The target is a bacterial M23 family metallopeptidase.

Target sequence: MLALLLLGGCGGGTNSGSGEAKPGNQAAAGCPAQYPDPAHSLYVLPWAAGKTVRTGLANCSSSFHSAGRPDQFAFDFDFDEGSPFVAARGGRVKTVVNTEPSSGGGGSTGNYVVIEHGDGTSGLYLHSPRGGIVVQEGETVAQGQVLGVTGRSGYAGYPHLHFMVVQGEAIYPYVGVPVSFRNADPPDRVLRSYQSYRALAY

Starting nanobody sequence: DVQLQESGGGLVQAGGSLRLSCAASGSFLSFDAIGWWRQAPGKEREFVARIRGLKTRELADSVKGRFTISIDSAENTLALQMNRLKPEDTAVYYCFALNYEMYWGQGTQVTVSS

This is the structural model for those sequences.
Amino acid sequence: MLALLLLGGCGGGTNSGSGEAKPGNQAAAGCPAQYPDPAHSLYVLPWAAGKTVRTGLANCSSSFHSAGRPDQFAFDFDFDEGSPFVAARGGRVKTVVNTEPSSGGGGSTGNYVVIEHGDGTSGLYLHSPRGGIVVQEGETVAQGQVLGVTGRSGYAGYPHLHFMVVQGEAIYPYVGVPVSFRNADPPDRVLRSYQSYRALAY
Amino acid sequence: DVQLQESGGGLVQAGGSLRLSCAASGSFLSFDAIGWWRQAPGKEREFVARIRGLKTRELADSVKGRFTISIDSAENTLALQMNRLKPEDTAVYYCFALNYEMYWGQGTQVTVSS
Repeated sequence: MLALLLLGGCGGGTNSGSGEAKPGNQAAAGCPAQYPDPAHSLYVLPWAAGKTVRTGLANCSSSFHSAGRPDQFAFDFDFDEGSPFVAARGGRVKTVVNTEPSSGGGGSTGNYVVIEHGDGTSGLYLHSPRGGIVVQEGETVAQGQVLGVTGRSGYAGYPHLHFMVVQGEAIYPYVGVPVSFRNADPPDRVLRSYQSYRALAY
Repeated sequence: DVQLQESGGGLVQAGGSLRLSCAASGSFLSFDAIGWWRQAPGKEREFVARIRGLKTRELADSVKGRFTISIDSAENTLALQMNRLKPEDTAVYYCFALNYEMYWGQGTQVTVSS
């Protein structure tokens, strides 16, 4: 109860003038990173064209997605449980984990698939139910190919797809890659938390 | 667009067998995966078996060696042969087909009595 705590200054605790979005309203202005032009992005939204999905926590937002953390460039997409998800970019299936419990267990990632893109990057797709991934290690997948269905395995308090692109080995702690999506409507360069996006045809 | 209808459920004693069938209103050729999920009372729906690309078969560990999945392309039907049934296999069994949509049948009850 010091006089300093009662002074009528900027009591809002705002960050150093970066124009960051408020928690829970919009994605922050992005990580201190250069995001690709969406028109030339190698990535599509990881759901079928014509469908709309709400983003939960986007990149560089809060919690595990906060700036400087290994998942800073990850997106939580709020799928209904059992909804199909697709490859954001084609590649080779490097890893499939399909045997962890469908909810409440299986470490932080649960069931997941890793797609190697051939340029030293990989896509990670987390939280499928047990048996929910429908591709096998060693297969080649096309962009937009169905990889599986969403669930709540691992550290997922609700059904969602946790998606990110990583550089190098897809082993925690990750080196994340900033990602834009070429078919998002609205066409945000940096997807915002709690915004719904329709996947346009590509 | 696609309708799925299961049949073949019923009551069977432990150690017994049942054969489930699933008929589809459209061709199974158009799907990335077709197969079976099940839901026991008070539990989440769980994967049982599927066929990918009409040839690659995958089964849950809990049913490997006991269940066989097959497709009859002439009759456009999917089958699940269930042998050496256990009380733990008691569930509603759902046929599914997956592409950019997830299609479900209405389910068929399988009850395995001890």

All structures and outcomes described here are computed predictions, plausible but not verified by measurement.

The first step introduces p.Arg52Lys, p.Asn99Asp and p.Met102Thr into the binder (numbered sequentially, not by an antibody scheme). In CDR2, Arg52 forms a salt bridge with target Glu139 and packs against and hydrogen-bonds to Val134 and Gln136. In CDR3, Asn99 and Met102 only graze the target around Pro84. Per the model, binding moves upward relative to the start, and this variant becomes the running best. Lys52 retains just the salt bridge, Thr102 hydrogen-bonds to the backbone of target Gly82, and binder Glu44 no longer lies near the like charge of target Glu81. The new bond and reduced repulsion may both help, but no mutation can be credited alone.

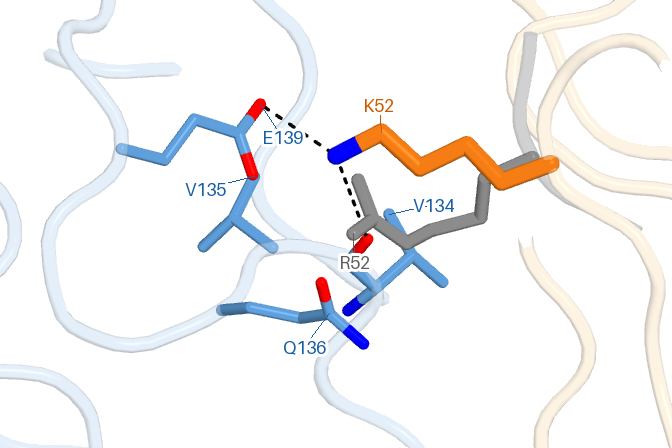
Binder p.Arg52Lys, with the old side chain in gray, the new one in orange, and target Val134, Val135, Gln136 and Glu139 in blue. Here and below, any dashes link polar atoms that lie close in one sampled model; the text counts only contacts that most of the models share.

The second step alters CDR1 with p.Leu29Ser, p.Asp32Tyr, p.Ala33Val and p.Ile34Val. Asp32 rests against target Val146 and Ala33 against Val134, while Leu29 and Ile34 make no lasting contact. As a result of these mutations, predicted affinity increases, and all four are carried forward. Tyr32 spans both valines and hydrogen-bonds to target Gln145, Val33 stays on Val134, and the other two remain uninvolved. An aromatic ring plausibly suits this hydrophobic surface better than a carboxylate, although this step does not isolate it.

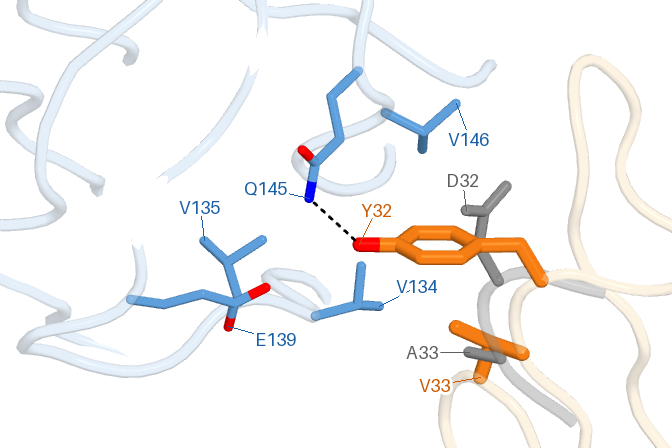
Binder p.Asp32Tyr and p.Ala33Val beside target Val134, Gln145 and Val146.

Next, p.Thr56Ile replaces a CDR2 residue that brushes target Gln136. Modelled binding after this mutation is reduced, and the running best stands. Ile56 touches Gln136 just as lightly, so the contacts do not explain the loss.

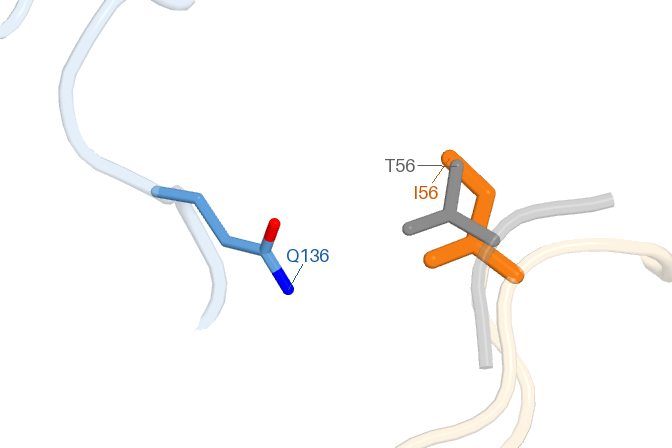
Binder p.Thr56Ile beside target Gln136.

The fourth step, p.Tyr32Lys, exchanges the ring that covers target Val134 and Val146 and bonds to Gln145. Per the model, binding moves sharply downward from the running best, and Tyr32 stays. Lys32 finds no stable partner, and binder Lys52 loses a hydrogen bond that it makes in the running best to the Val134 backbone. A flexible, charged chain probably covers the valines poorly, and it may also unsettle Lys52.

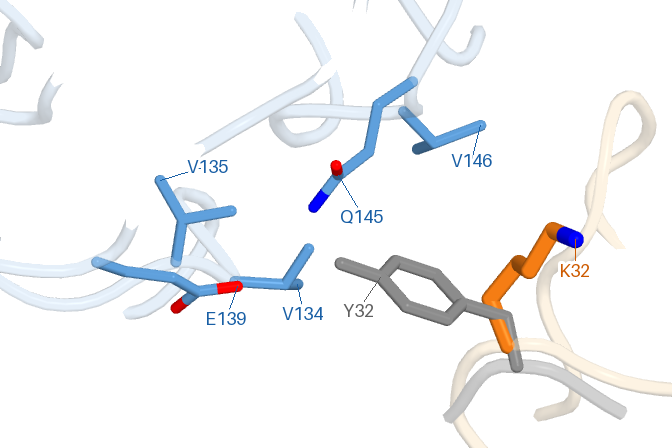
Binder p.Tyr32Lys with target Val134, Glu139, Gln145 and Val146.

The fifth step makes p.Phe31Ile in CDR1, where Phe31 has no persistent contact with the target. As a result, computed affinity increases, and the mutation joins the running best. Ile31 does not engage the target either, but its neighbour Tyr32 gains a hydrogen bond to the backbone of target Val146. The benefit may therefore be indirect, arising from how the loop presents the tyrosine.

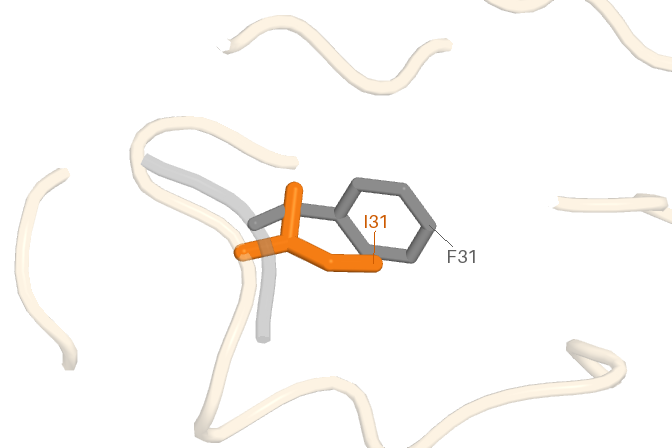
Binder p.Phe31Ile, with no target residue near enough to be drawn.

The sixth step combines p.Tyr32Trp, p.Tyr100Lys and p.Thr102Ile. Tyr32 engages target Val134, Gln145 and Val146, and Thr102 bonds to Gly82. In CDR3, Tyr100 lies against target Ala48, Val86 and Val146, hydrogen-bonds to the Gly144 backbone, and bonds through its own backbone to Lys51. Predicted binding after these mutations is greatly reduced, and they are discarded. The model cannot place the variant reliably, so its contacts are unknown. Losing hydrogen-bonding hydroxyls and bringing a charge to a hydrophobic patch could each contribute.

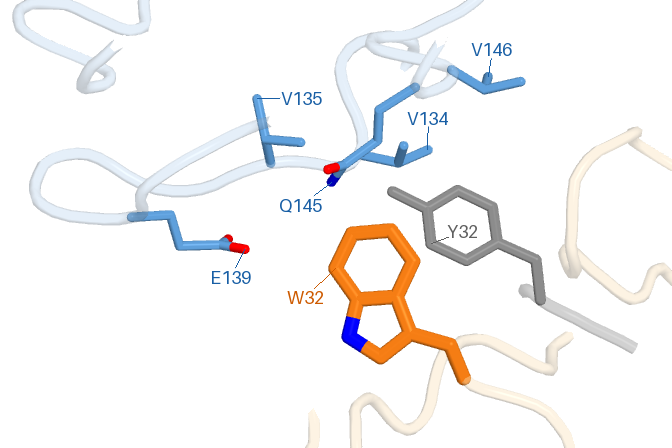
Binder p.Tyr32Trp with target Val134, Gln145 and Val146.

The seventh step, p.Glu101Ser, changes the CDR3 residue that forms a salt bridge with target Lys51. Per the model, binding moves neither appreciably up nor down, and the running best keeps Glu101. Ser101 hydrogen-bonds to the same lysine, which suggests that a neutral polar partner serves about as well as a charged one.

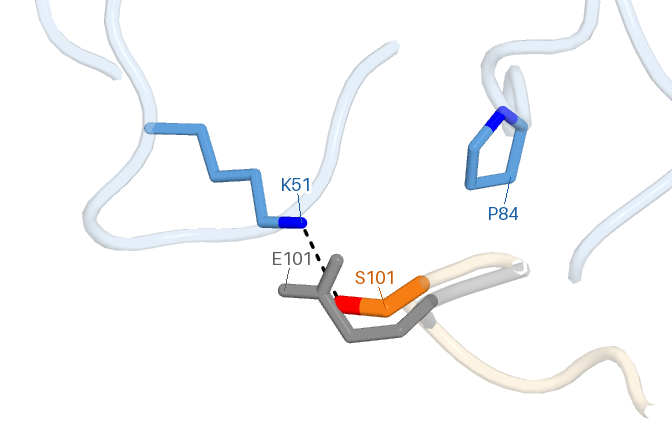
Binder p.Glu101Ser beside target Lys51 and Pro84.

The eighth step brings together p.Tyr32Arg, p.Lys52His and p.Glu101Gly. Beforehand, Tyr32 covers the target's valine pair, Lys52 holds target Glu139 and the Val134 backbone, and Glu101 pairs with target Lys51. As a result of the changes, expected affinity decreases steeply, and none is kept. No dependable binding arrangement emerges. Arginine may share the difficulty of lysine at position 32, while a mostly neutral histidine and a glycine are unlikely to sustain the salt bridges.

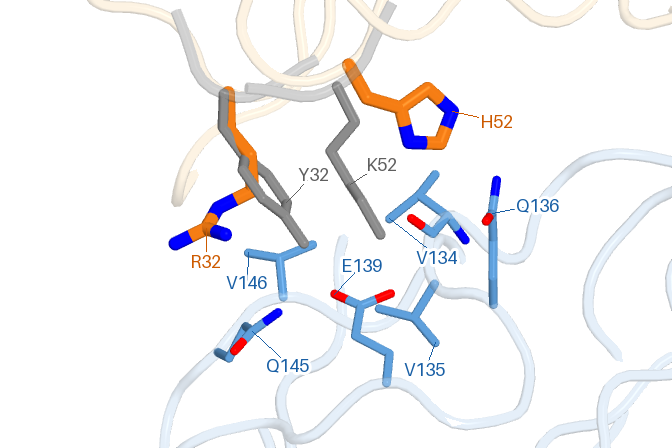
Binder p.Lys52His and p.Tyr32Arg with target Val134, Glu139, Gln145 and Val146.

The ninth step comprises p.Thr56Ser, p.Leu98Asn, p.Tyr100Phe and p.Glu101Ala. Leu98, in CDR3, nestles among target Pro84, Val134, Val146 and Val149. Thr56 skims target Gln136, Tyr100 occupies the patch around Val86, and Glu101 pairs with Lys51. Modelled binding afterwards is much reduced, leaving the running best unchanged. The variant's position on the target is uncertain. A polar asparagine in leucine's hydrophobic seat is a plausible cause, but it cannot be separated from the other changes, including the missing tyrosine hydroxyl and glutamate charge.

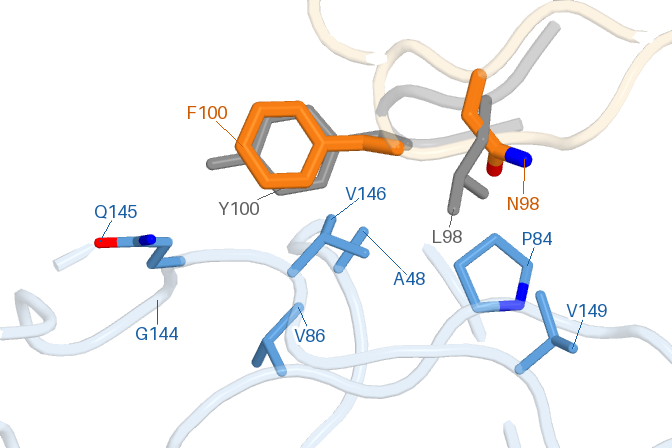
Binder p.Tyr100Phe and p.Leu98Asn, laid onto the earlier design's pose, with target Ala48, Pro84, Val86, Val146 and Val149.

In the tenth step, p.Lys52Leu, p.Tyr100Glu and p.Glu101Asp replace the binder's partners for target Glu139, the Val86 patch and Lys51, respectively. Per the model, binding moves far below the running best, and the set is dropped. No trustworthy complex is obtained. Leucine cannot pair with Glu139, and a carboxylate at position 100 seems ill suited to nonpolar surroundings.

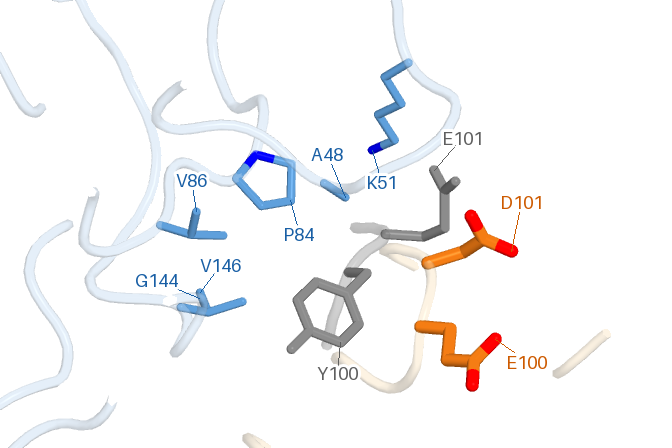
Binder p.Tyr100Glu and p.Glu101Asp, superposed on the earlier design's pose, with target Ala48, Lys51, Val86 and Val146.

The eleventh step makes p.Lys52Leu alone, replacing the residue that bonds to target Glu139 and the Val134 backbone. As a result, predicted affinity decreases markedly, and Lys52 is retained. The model again fails to settle on a placement. This mutation is thus sufficient for a large loss, probably because it leaves Glu139 without a countercharge, and the previous step consequently says little about positions 100 and 101.

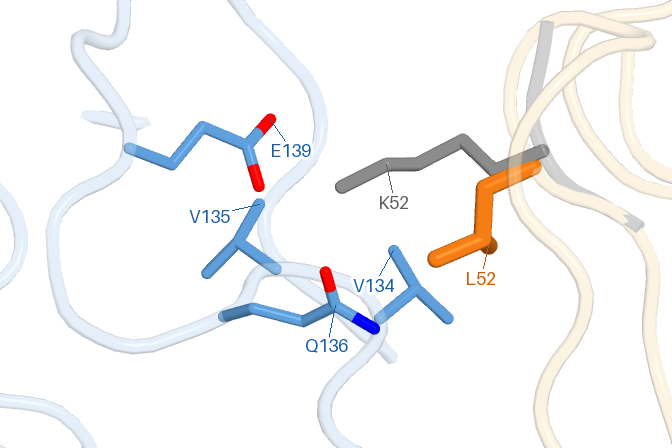
Binder p.Lys52Leu, laid onto the earlier design's pose, with target Val134, Gln136 and Glu139.

The twelfth step applies p.Arg50Leu, p.Thr56Leu, p.Asp99Leu and p.Thr102Phe. Arg50, in CDR2, hydrogen-bonds to the backbone of target Gly131 and Ile133 and leans on Val134. Thr102 bonds to target Gly82, whereas Thr56 and Asp99 make only glancing contact. Computed binding after these mutations is severely reduced, and none is adopted. The new contacts cannot be assigned with confidence. Hydrophobic side chains cannot supply the hydrogen bonds of arginine or threonine, which may account for the decline.

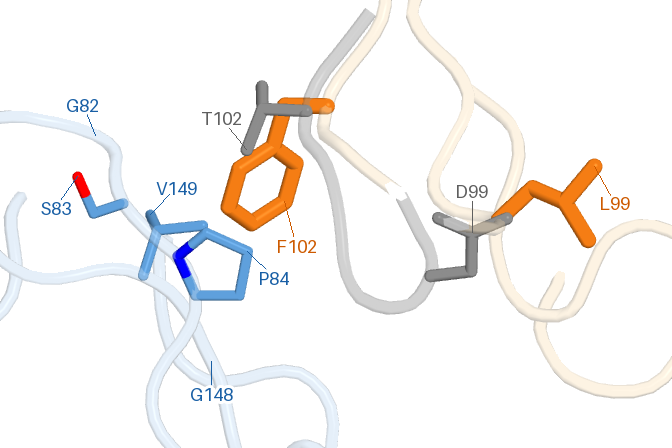
Binder p.Thr102Phe and p.Asp99Leu, superposed on the earlier design's pose, with target Gly82, Ser83, Pro84 and Val149.

The thirteenth step consists of p.Val33Ala, p.Leu98Met, p.Asp99Tyr and p.Thr102Phe. Val33 touches target Val134, Leu98 sits in the proline and valine cluster, Asp99 skirts it, and Thr102 bonds to Gly82. Per the model, binding moves strongly downward, so the running best remains. The binding geometry is unresolved. Ala33 was accommodated in the starting design, which points toward CDR3. Phe102, shared with the preceding variant, may be too bulky, but it is never tested alone.

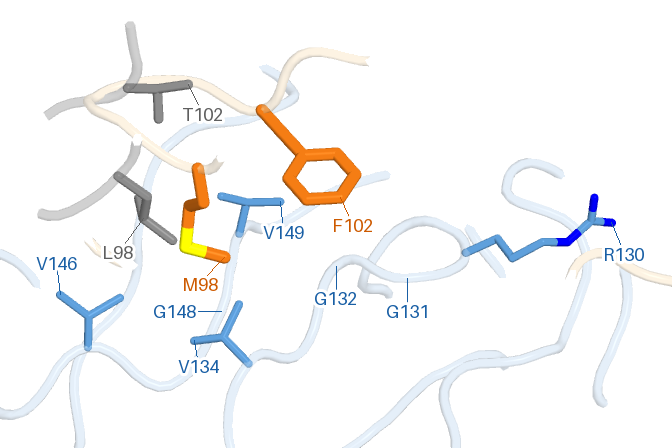
Binder p.Leu98Met and p.Thr102Phe with target Gly131, Val134, Val146 and Val149.

The fourteenth step introduces p.Lys55Arg, p.Glu58Thr and p.Tyr100Thr. In CDR2, Lys55 has no steady partner and Glu58 grazes target Asn98 and Gln136, while Tyr100 covers target Ala48, Val86 and Val146 and bonds to Lys51 and Gly144. With these mutations, predicted affinity roughly holds, and the running best is not replaced. Arg55 remains uninvolved, Thr58 brushes Gln136, and Thr100 only skims target Ala48, Lys51 and Pro84. The contacts do not explain this tolerance: either Tyr100 matters less than it appears to, or the other mutations compensate.

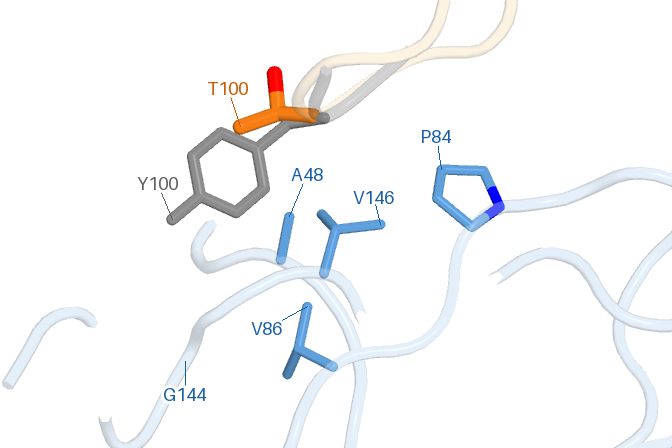
Binder p.Tyr100Thr with target Ala48, Pro84, Val86, Gly144 and Val146.

The fifteenth step makes p.Lys52Arg, p.Thr56Gly, p.Asp99Phe and p.Thr102Val. Lys52 engages target Glu139 and Val134, Thr102 bonds to Gly82, and Thr56 and Asp99 touch the target lightly. Modelled binding after these mutations is reduced, and they are not carried forward. Arg52 preserves the lysine's bonds and adds packing against target Val134 and Val135, Gly56 loses contact, and Phe99 stays marginal. Val102 rests on target Pro84 without bonding to Gly82. That lost bond may contribute, though positions 52 and 56 are also candidates given the first and third steps.

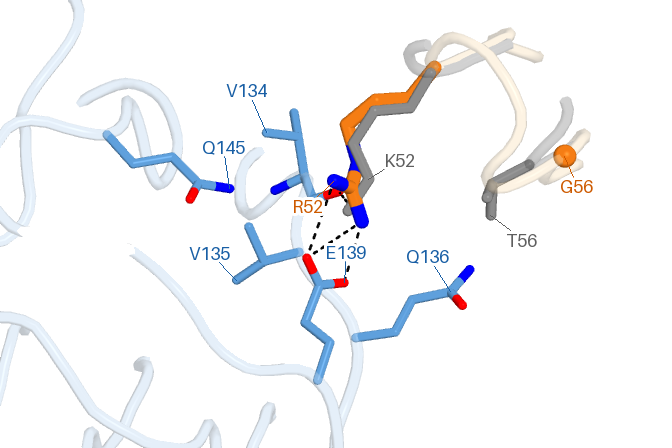
Binder p.Lys52Arg and p.Thr56Gly with target Val134, Val135, Gln136 and Glu139.

The best design overall is the one reached in the fifth step, carrying p.Leu29Ser, p.Phe31Ile, p.Asp32Tyr, p.Ala33Val, p.Ile34Val, p.Arg52Lys, p.Asn99Asp and p.Met102Thr. It is predicted to bind far better than the start, and its interface is modelled with confidence.

Final sequence: DVQLQESGGGLVQAGGSLRLSCAASGSFSSIYVVGWWRQAPGKEREFVARIKGLKTRELADSVKGRFTISIDSAENTLALQMNRLKPEDTAVYYCFALDYETYWGQGTQVTVSS

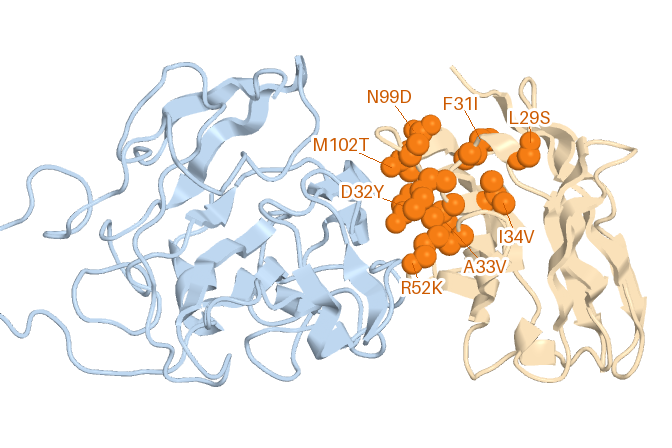
The whole final complex, with the target in pale blue, the binder in pale orange, and side chains that differ from the start as orange spheres.

Against this target, the predictions favor a binder that covers the hydrophobic surface around Val134 and Val146 while satisfying the polar groups beside it. Single mutations give the clearest support to tyrosine at binder position 32, which both packs and hydrogen-bonds, to a positive side chain at 52 facing target Glu139, and to isoleucine over phenylalanine at 31. Contacts and combined mutations suggest, less firmly, leucine at 98 and a small nonpolar residue at 33 for packing, with arginine at 50 and threonine at 102 for bonds to the target backbone. Binder framework residues Trp37 and Phe47 meet the target loop around Gly131, and Glu44 bonds to target Ser102 and Ser103, but none of the three is varied.

The predictions allow glutamate or serine at binder position 101, and Tyr100 appears replaceable by threonine in at least one combination. They disfavor lysine at 32, leucine at 52 and isoleucine at 56. More tentatively, they count against a polar residue at 98 and against trading the hydrogen bonds at 50 and 102 for hydrophobic bulk.